Designing an antibody against the Grb14 Ras-associating domain

The target is the Ras-associating domain of bovine growth factor receptor-bound protein 14: KKQVIKVYSEDETSRALEVPSDITARDVCQLLILKNHYIDDHSWTLFEHLPHVGLERTIEDHELVIEVLSNWGMEEENKLYFRKNYA

The starting antibody Fv, with its heavy chain (HC) and light chain (LC) each numbered sequentially: VH: QVQLQESGPGLVAPSQSLSITCTVSGFSLTSYSVNWVRQPPGKGLEWLGMIKYSGSTAYNSALKSRLSISKDNSKSQVFLKMNSLHTDDTARYYCARDVRGVLVYWGQGTTLTVSS VL: DIVLTQSPASLSASVGETVTITCRASGNIGRYLAWYQQKQGKSPQLLVYSTSYLYDGVPSRFSGSGSGTQYSLKINSLQPEDFGSYYCQHYQSNLLTFGGGTKLEIK

Folding the sequences together gives this model.
Amino acid sequence: KKQVIKVYSEDETSRALEVPSDITARDVCQLLILKNHYIDDHSWTLFEHLPHVGLERTIEDHELVIEVLSNWGMEEENKLYFRKNYA
Amino acid sequence: QVQLQESGPGLVAPSQSLSITCTVSGFSLTSYSVNWVRQPPGKGLEWLGMIKYSGSTAYNSALKSRLSISKDNSKSQVFLKMNSLHTDDTARYYCARDVRGVLVYWGQGTTLTVSS
Amino acid sequence: DIVLTQSPASLSASVGETVTITCRASGNIGRYLAWYQQKQGKSPQLLVYSTSYLYDGVPSRFSGSGSGTQYSLKINSLQPEDFGSYYCQHYQSNLLTFGGGTKLEIK
């Protein structure tokens, strides 16, 4: 069954994606790169940003994105970002 | 625009070595991985290996002892070398650029015939 | 290593029919499965990635589905330009594998 997730860019614009419940962060990155024709220089990653607990965490390739979101509870300000991770 | 072009010797004798070059344009080899795939006449696709943007490689386990993939980033070239050729290595050889594991852009391929 | 078994190896169908091609993986590959179309004398072209997402320009009569070890490519309302060979490919790891292929012939 598909669900809708909202993904933010660094400029705070967002897009809604309809995704299956078994989608991984790797799949979401691939989907966004292909749909938007981004240059994939290996730095594009998904992050969760949980301001009320002061957490910003990279979502690893194998993680199920819907499971990550299910742990957010009712917090309105939690966001999922797709941005370059400069190391 | 993204392009890949394979070039090779066309005909090689058994027991000798193959060298095929993939020349790319429209992207940098420091940012993208390149894969090699072959297809014997009338048969299916067989993945041979890849070289990542970083320079690290992975190979088809059945062929690993005979394969070597390398690149020259400044010349935009990826090289496939295969030793100890058999007639079973007769095939069309493709290079392809992947996006996180799927092969989006393919060359036209070059045919290698292994025959006496 | 993961082995992909495609079926059928070949099939014939008429324009307007609906056909389904299957791909079975020897182990769980999640959503990391792609489908390619190859027309006679041409390079393969990506149709589907991540099990079910259509690549740009692929007609909506194509659809992919599956999970775990069982995957399908469905072509609704078959058109003359759809004949050719179809391959599944997994990409769960750095080792990529193609299925054996399915040749689709138009009656």

All structures and binding effects here are computed predictions; none was measured.

Q: HC Y32 lies against target I39. What does HC Y32I do?

A: It gives a better predicted binder and becomes the baseline. The isoleucine makes no lasting contact with the target, so the contacts leave the gain unexplained.

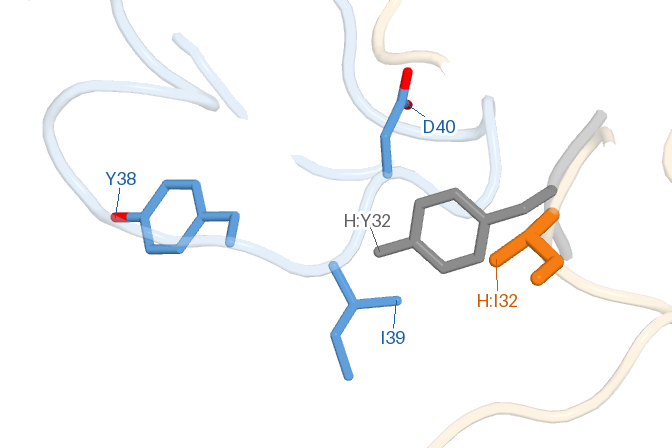
HC Y32I near target Y38, I39 and D40, with the old side chain gray, the new one orange and target residues blue. Each close-up shows one of several predicted models, with close polar atoms joined by dashes; the text follows the consensus of the predictions, so the two can differ.

Q: Framework residue LC Y49 rests on Q30, L31 and L34 of a target helix. How does LC Y49S fare?

A: This is expected to be a much weaker binder. Serine only grazes Q30 and L34. Although LC Y55 now reaches target L34, that probably cannot replace a broad ring covering the leucines.

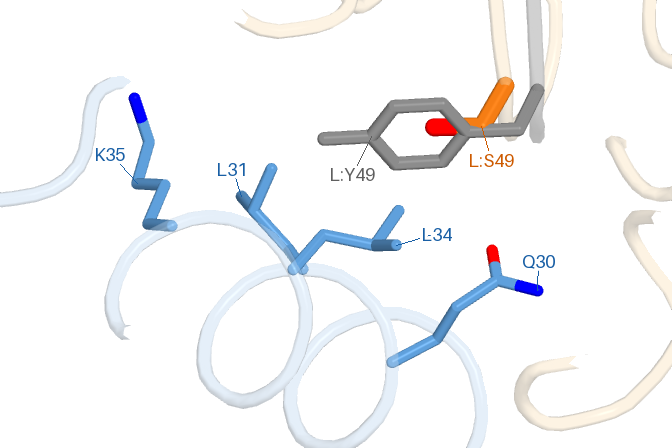
LC Y49S with target Q30, L31, L34 and K35.

Q: LC S50 hydrogen-bonds to target D27. What follows from LC S50F?

A: The design is a better predicted binder, and the change is kept. Phenylalanine gives up the hydrogen bond but spreads over target P20, I23, D27 and L31. Burying this largely nonpolar patch likely outweighs the lost bond.

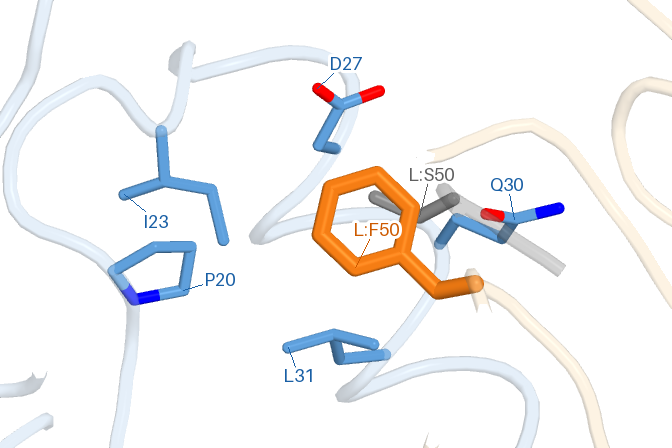
LC S50F with target P20, I23, D27, Q30 and L31.

Q: HC S31 touches target D41, HC Y53 touches target H42, and LC F50 covers the patch just described. What about HC S31I, HC Y53G and LC F50L together?

A: The combination is a poorer predicted binder. Isoleucine still meets D41, but glycine loses H42 and leucine retains only D27. Reduced aromatic coverage is a plausible cause, though no one change can be blamed.

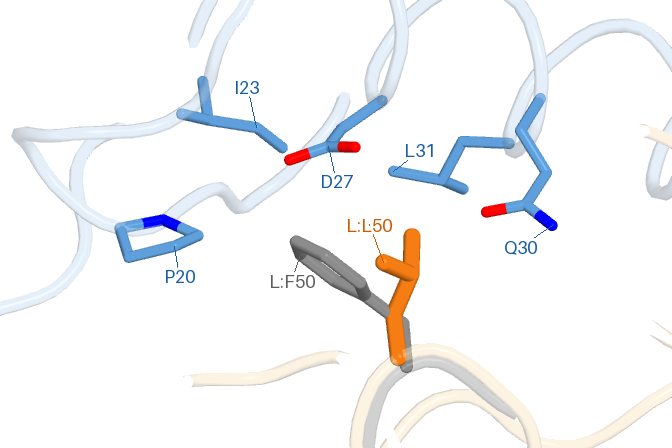
LC F50L with target P20, I23, D27, Q30 and L31.

Q: LC Y55 sits against target loop residue H37. How does LC Y55K compare?

A: A weaker binder is expected. The flexible, charged lysine finds no stable partner, and the lost contact with histidine may account for the cost.

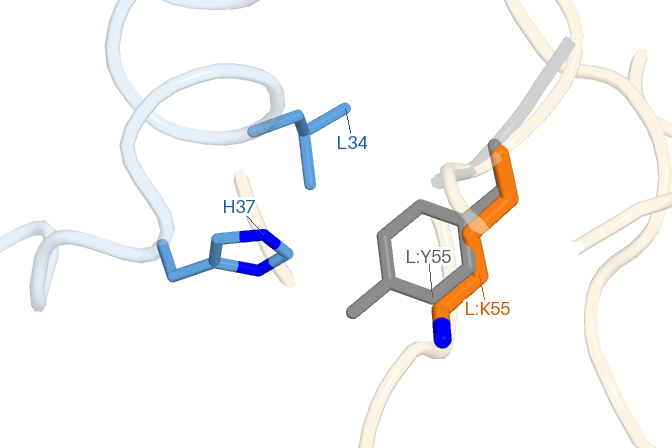
LC Y55K with target L34 and H37.

Q: HC F27 contacts target I39. What is the effect of HC F27Y?

A: It is an equally good predicted binder, and the baseline stays. Tyrosine keeps the I39 contact, and its hydroxyl apparently adds nothing.

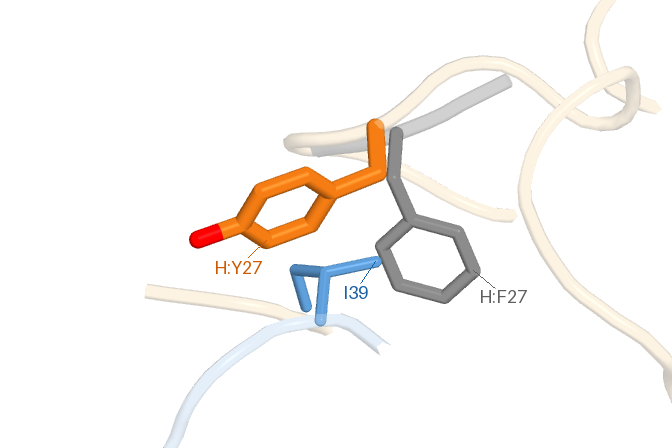
HC F27Y beside target I39.

Q: HC R100, in CDR-H3, forms a salt bridge with target D40, lies along target R26 and Q30, and hydrogen-bonds to the backbone of R26 despite their like charges. What happens with HC R100S?

A: The result is a far poorer predicted binder. Serine touches and hydrogen-bonds to Q30 alone. It seems too short to span the site, and it has no charge to pair.

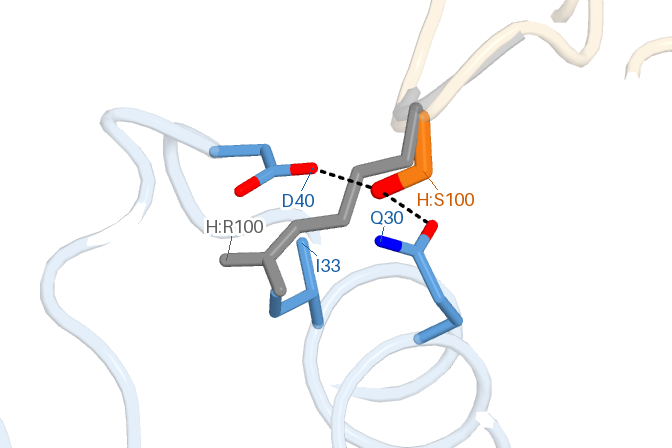
HC R100S with target Q30, I33 and D40, the old binder overlaid on the new pose.

Q: HC R97 brushes target I39 and D40, HC R100 pairs with D40, and LC Y55 meets target H37. What comes of HC R97S, HC R100E and LC Y55T?

A: This is expected to be about as strong a binder as the baseline, which stands. Serine and threonine lose contact, while HC V2 and HC Y105 pick up target I39. Glutamate forms a salt bridge with target R26, though it lies near the like charge of target D41. With both charges on offer, the site may accept either sign at HC 100, but the accompanying changes leave that uncertain.

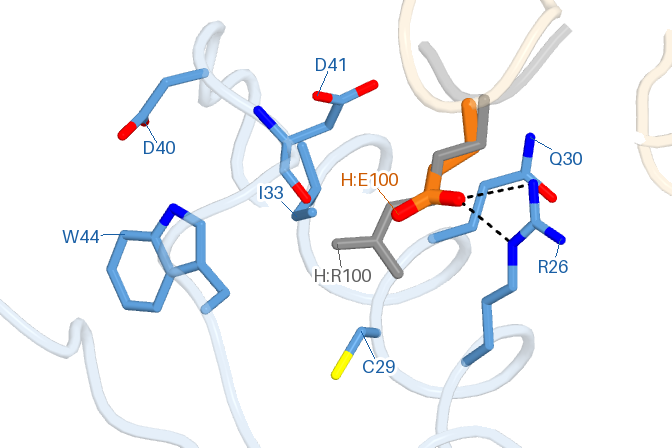
HC R100E with target R26, C29, Q30, I33, D40, D41 and W44.

Q: HC S31 meets target D41, HC V99 rests on target I33 and L34 and bonds through its backbone to target Q30, and HC R100 pairs with target D40. How do HC S31Y, HC V99N and HC R100S fare?

A: Together they are expected to make a much weaker binder. Tyrosine stays on D41, asparagine keeps only L34, and serine offers D40 a hydrogen bond in place of the salt bridge. HC R100S was very costly alone, so it could explain the drop.

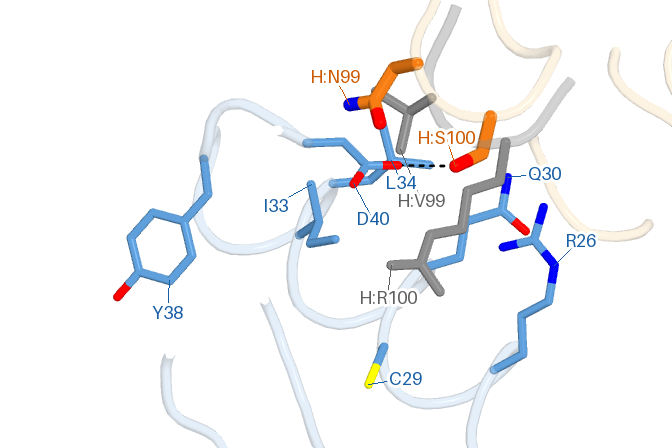
HC R100S and V99N with target R26, C29, Q30, I33, L34, Y38 and D40.

Q: LC D56 touches and hydrogen-bonds to target H37. What does LC D56N do?

A: It yields a poorer predicted binder. Asparagine keeps H37 and adds hydrogen bonds to the backbone of target L34 and K35, but LC Y55 loses H37. That loss, or the missing negative charge, may outweigh the new bonds.

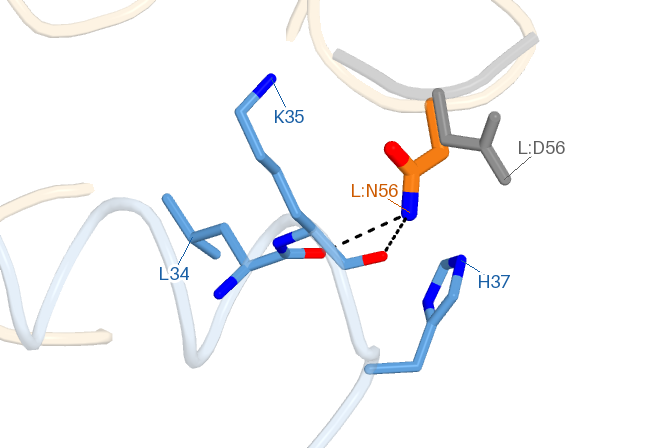
LC D56N with target L34, K35 and H37.

Q: HC S31 lies against target D41. What about HC S31R?

A: The variant is a comparable predicted binder and is not kept. Arginine touches D41 without forming a salt bridge, which may be why its charge brings no benefit.

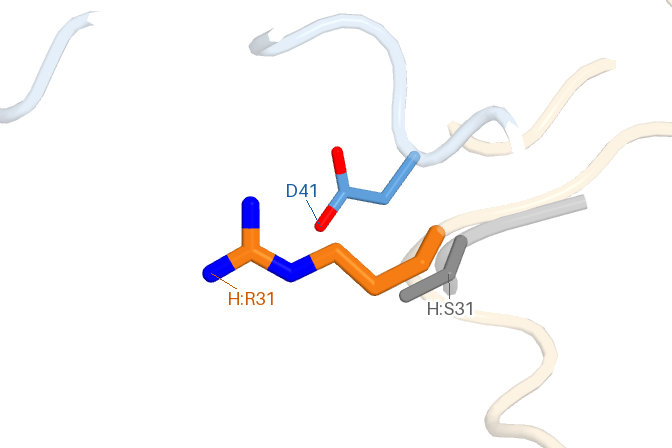
HC S31R beside target D41.

Q: HC S31 touches target D41, LC Y32 touches and hydrogen-bonds to target D27, and LC Q92 has no regular partner. What results from HC S31N, LC Y32R and LC Q92A?

A: A stronger binder is expected, and all three changes join the baseline. Asparagine stays on D41 and alanine makes no contact. Arginine forms a salt bridge with D27, and LC Y91 gains a hydrogen bond to target Q30. The charge pair is a plausible contributor, but this trial cannot divide the credit.

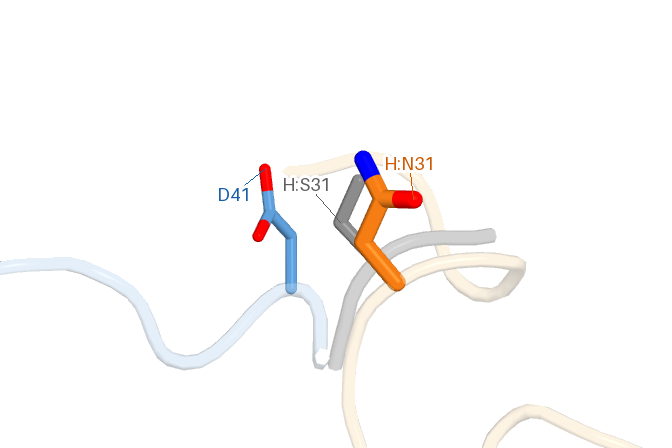
HC S31N beside target D41.

Q: HC F27 contacts target I39, HC S33 skims target H42, and LC L95 makes no lasting contact. How do HC F27V, HC S33N and LC L95V compare?

A: The design is neither a better nor a poorer predicted binder, so the baseline holds. Each new residue has the same contacts as the old, or the same lack of them, which likely explains the tie.

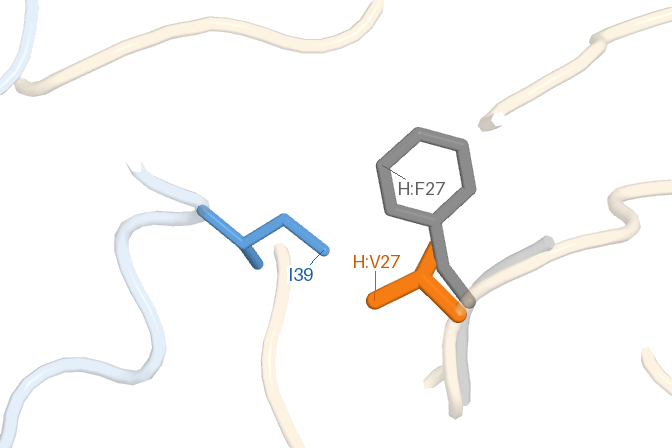
HC F27V beside target I39.

Q: HC S33 skims target H42, while HC S54 and LC L95 have no consistent partners. What do HC S33N, HC S54D and LC L95V bring?

A: They leave a similar predicted binder and are set aside. Asparagine still only brushes H42, and the other two engage nothing, suggesting that these positions are peripheral.

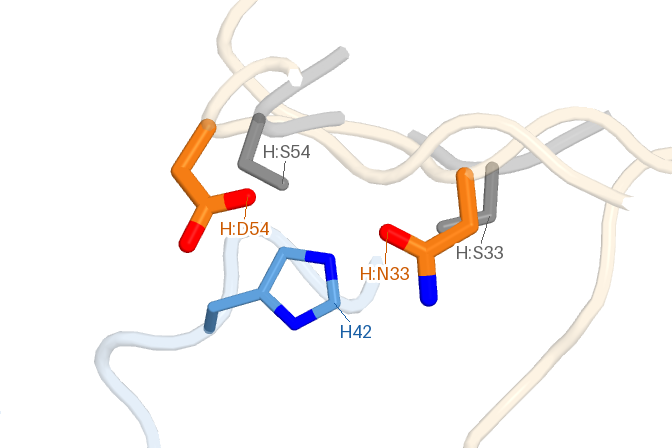
HC S33N and S54D near target H42.

Q: LC R32 forms a salt bridge with target D27. What is the effect of LC R32N?

A: This one is a far poorer predicted binder. The shorter, neutral asparagine hardly reaches D27, and LC Y91 loses its hydrogen bond to target Q30. Reach and charge probably both count here, although this comparison does not show how much arginine gained over tyrosine.

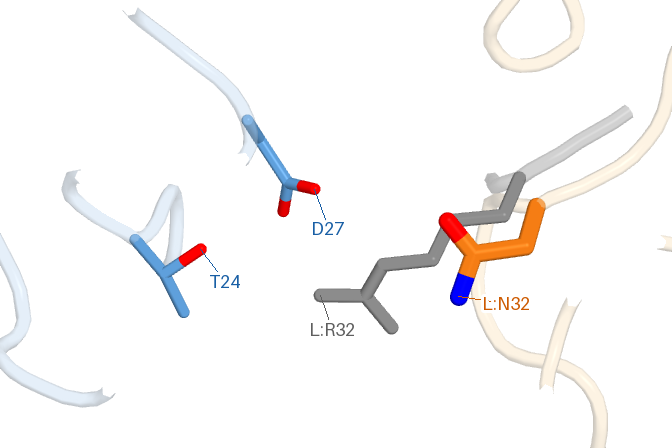
LC R32N with target T24 and D27.

Q: HC F27 rests on target I39. How does HC F27V fare alone?

A: It is expected to be an equally strong binder, and the baseline remains. Valine still meets I39, so a ring seems unnecessary.

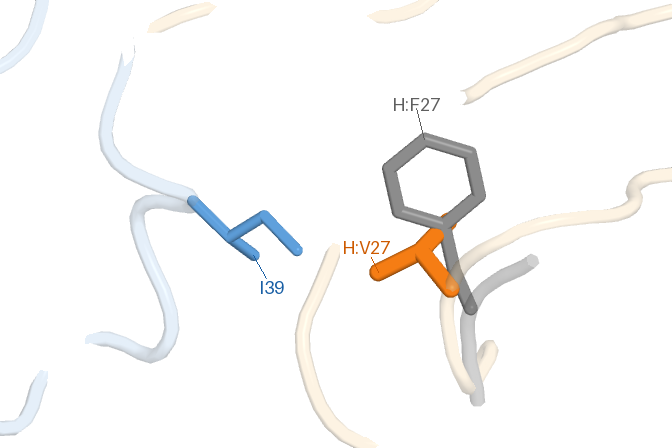
HC F27V beside target I39.

The best design overall carries HC S31N, HC Y32I, LC Y32R, LC S50F and LC Q92A, and is a far better predicted binder than the start: VH: QVQLQESGPGLVAPSQSLSITCTVSGFSLTNISVNWVRQPPGKGLEWLGMIKYSGSTAYNSALKSRLSISKDNSKSQVFLKMNSLHTDDTARYYCARDVRGVLVYWGQGTTLTVSS VL: DIVLTQSPASLSASVGETVTITCRASGNIGRRLAWYQQKQGKSPQLLVYFTSYLYDGVPSRFSGSGSGTQYSLKINSLQPEDFGSYYCQHYASNLLTFGGGTKLEIK

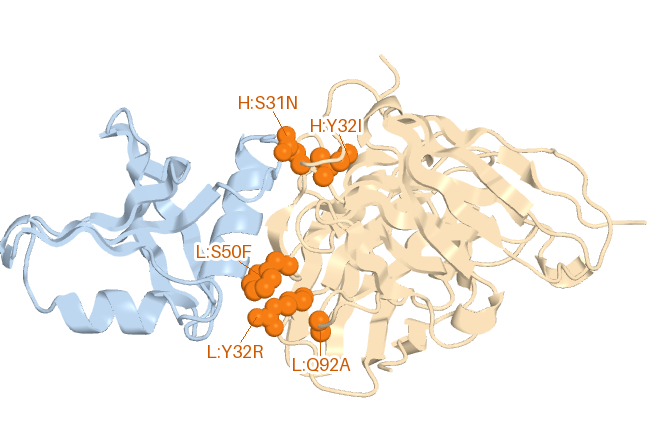
The final complex, with the target pale blue, the binder pale orange and side chains that differ from the start as orange spheres.

The predictions favor a binder that covers the target's helix around D27, Q30, L31 and L34 with aromatic rings and flanks them with charge pairs. Tyrosine suits LC 49, over target L31 and L34, and phenylalanine suits LC 50, over target P20, I23 and L31. Arginine is favored at LC 32, facing target D27. HC 100 appears to need a side chain that can form a salt bridge, arginine to target D40 or possibly glutamate to target R26. Beside target H37, LC Y55 and LC D56 are worth keeping.

At the edge, the predictions prefer isoleucine to tyrosine at HC 32 and tolerate substitutions at HC 27, 31, 33 and 54 and LC 95. They disfavor short polar residues at LC 32, LC 49 and HC 100, lysine at LC 55, and trading the charge of LC D56 for extra hydrogen bonds.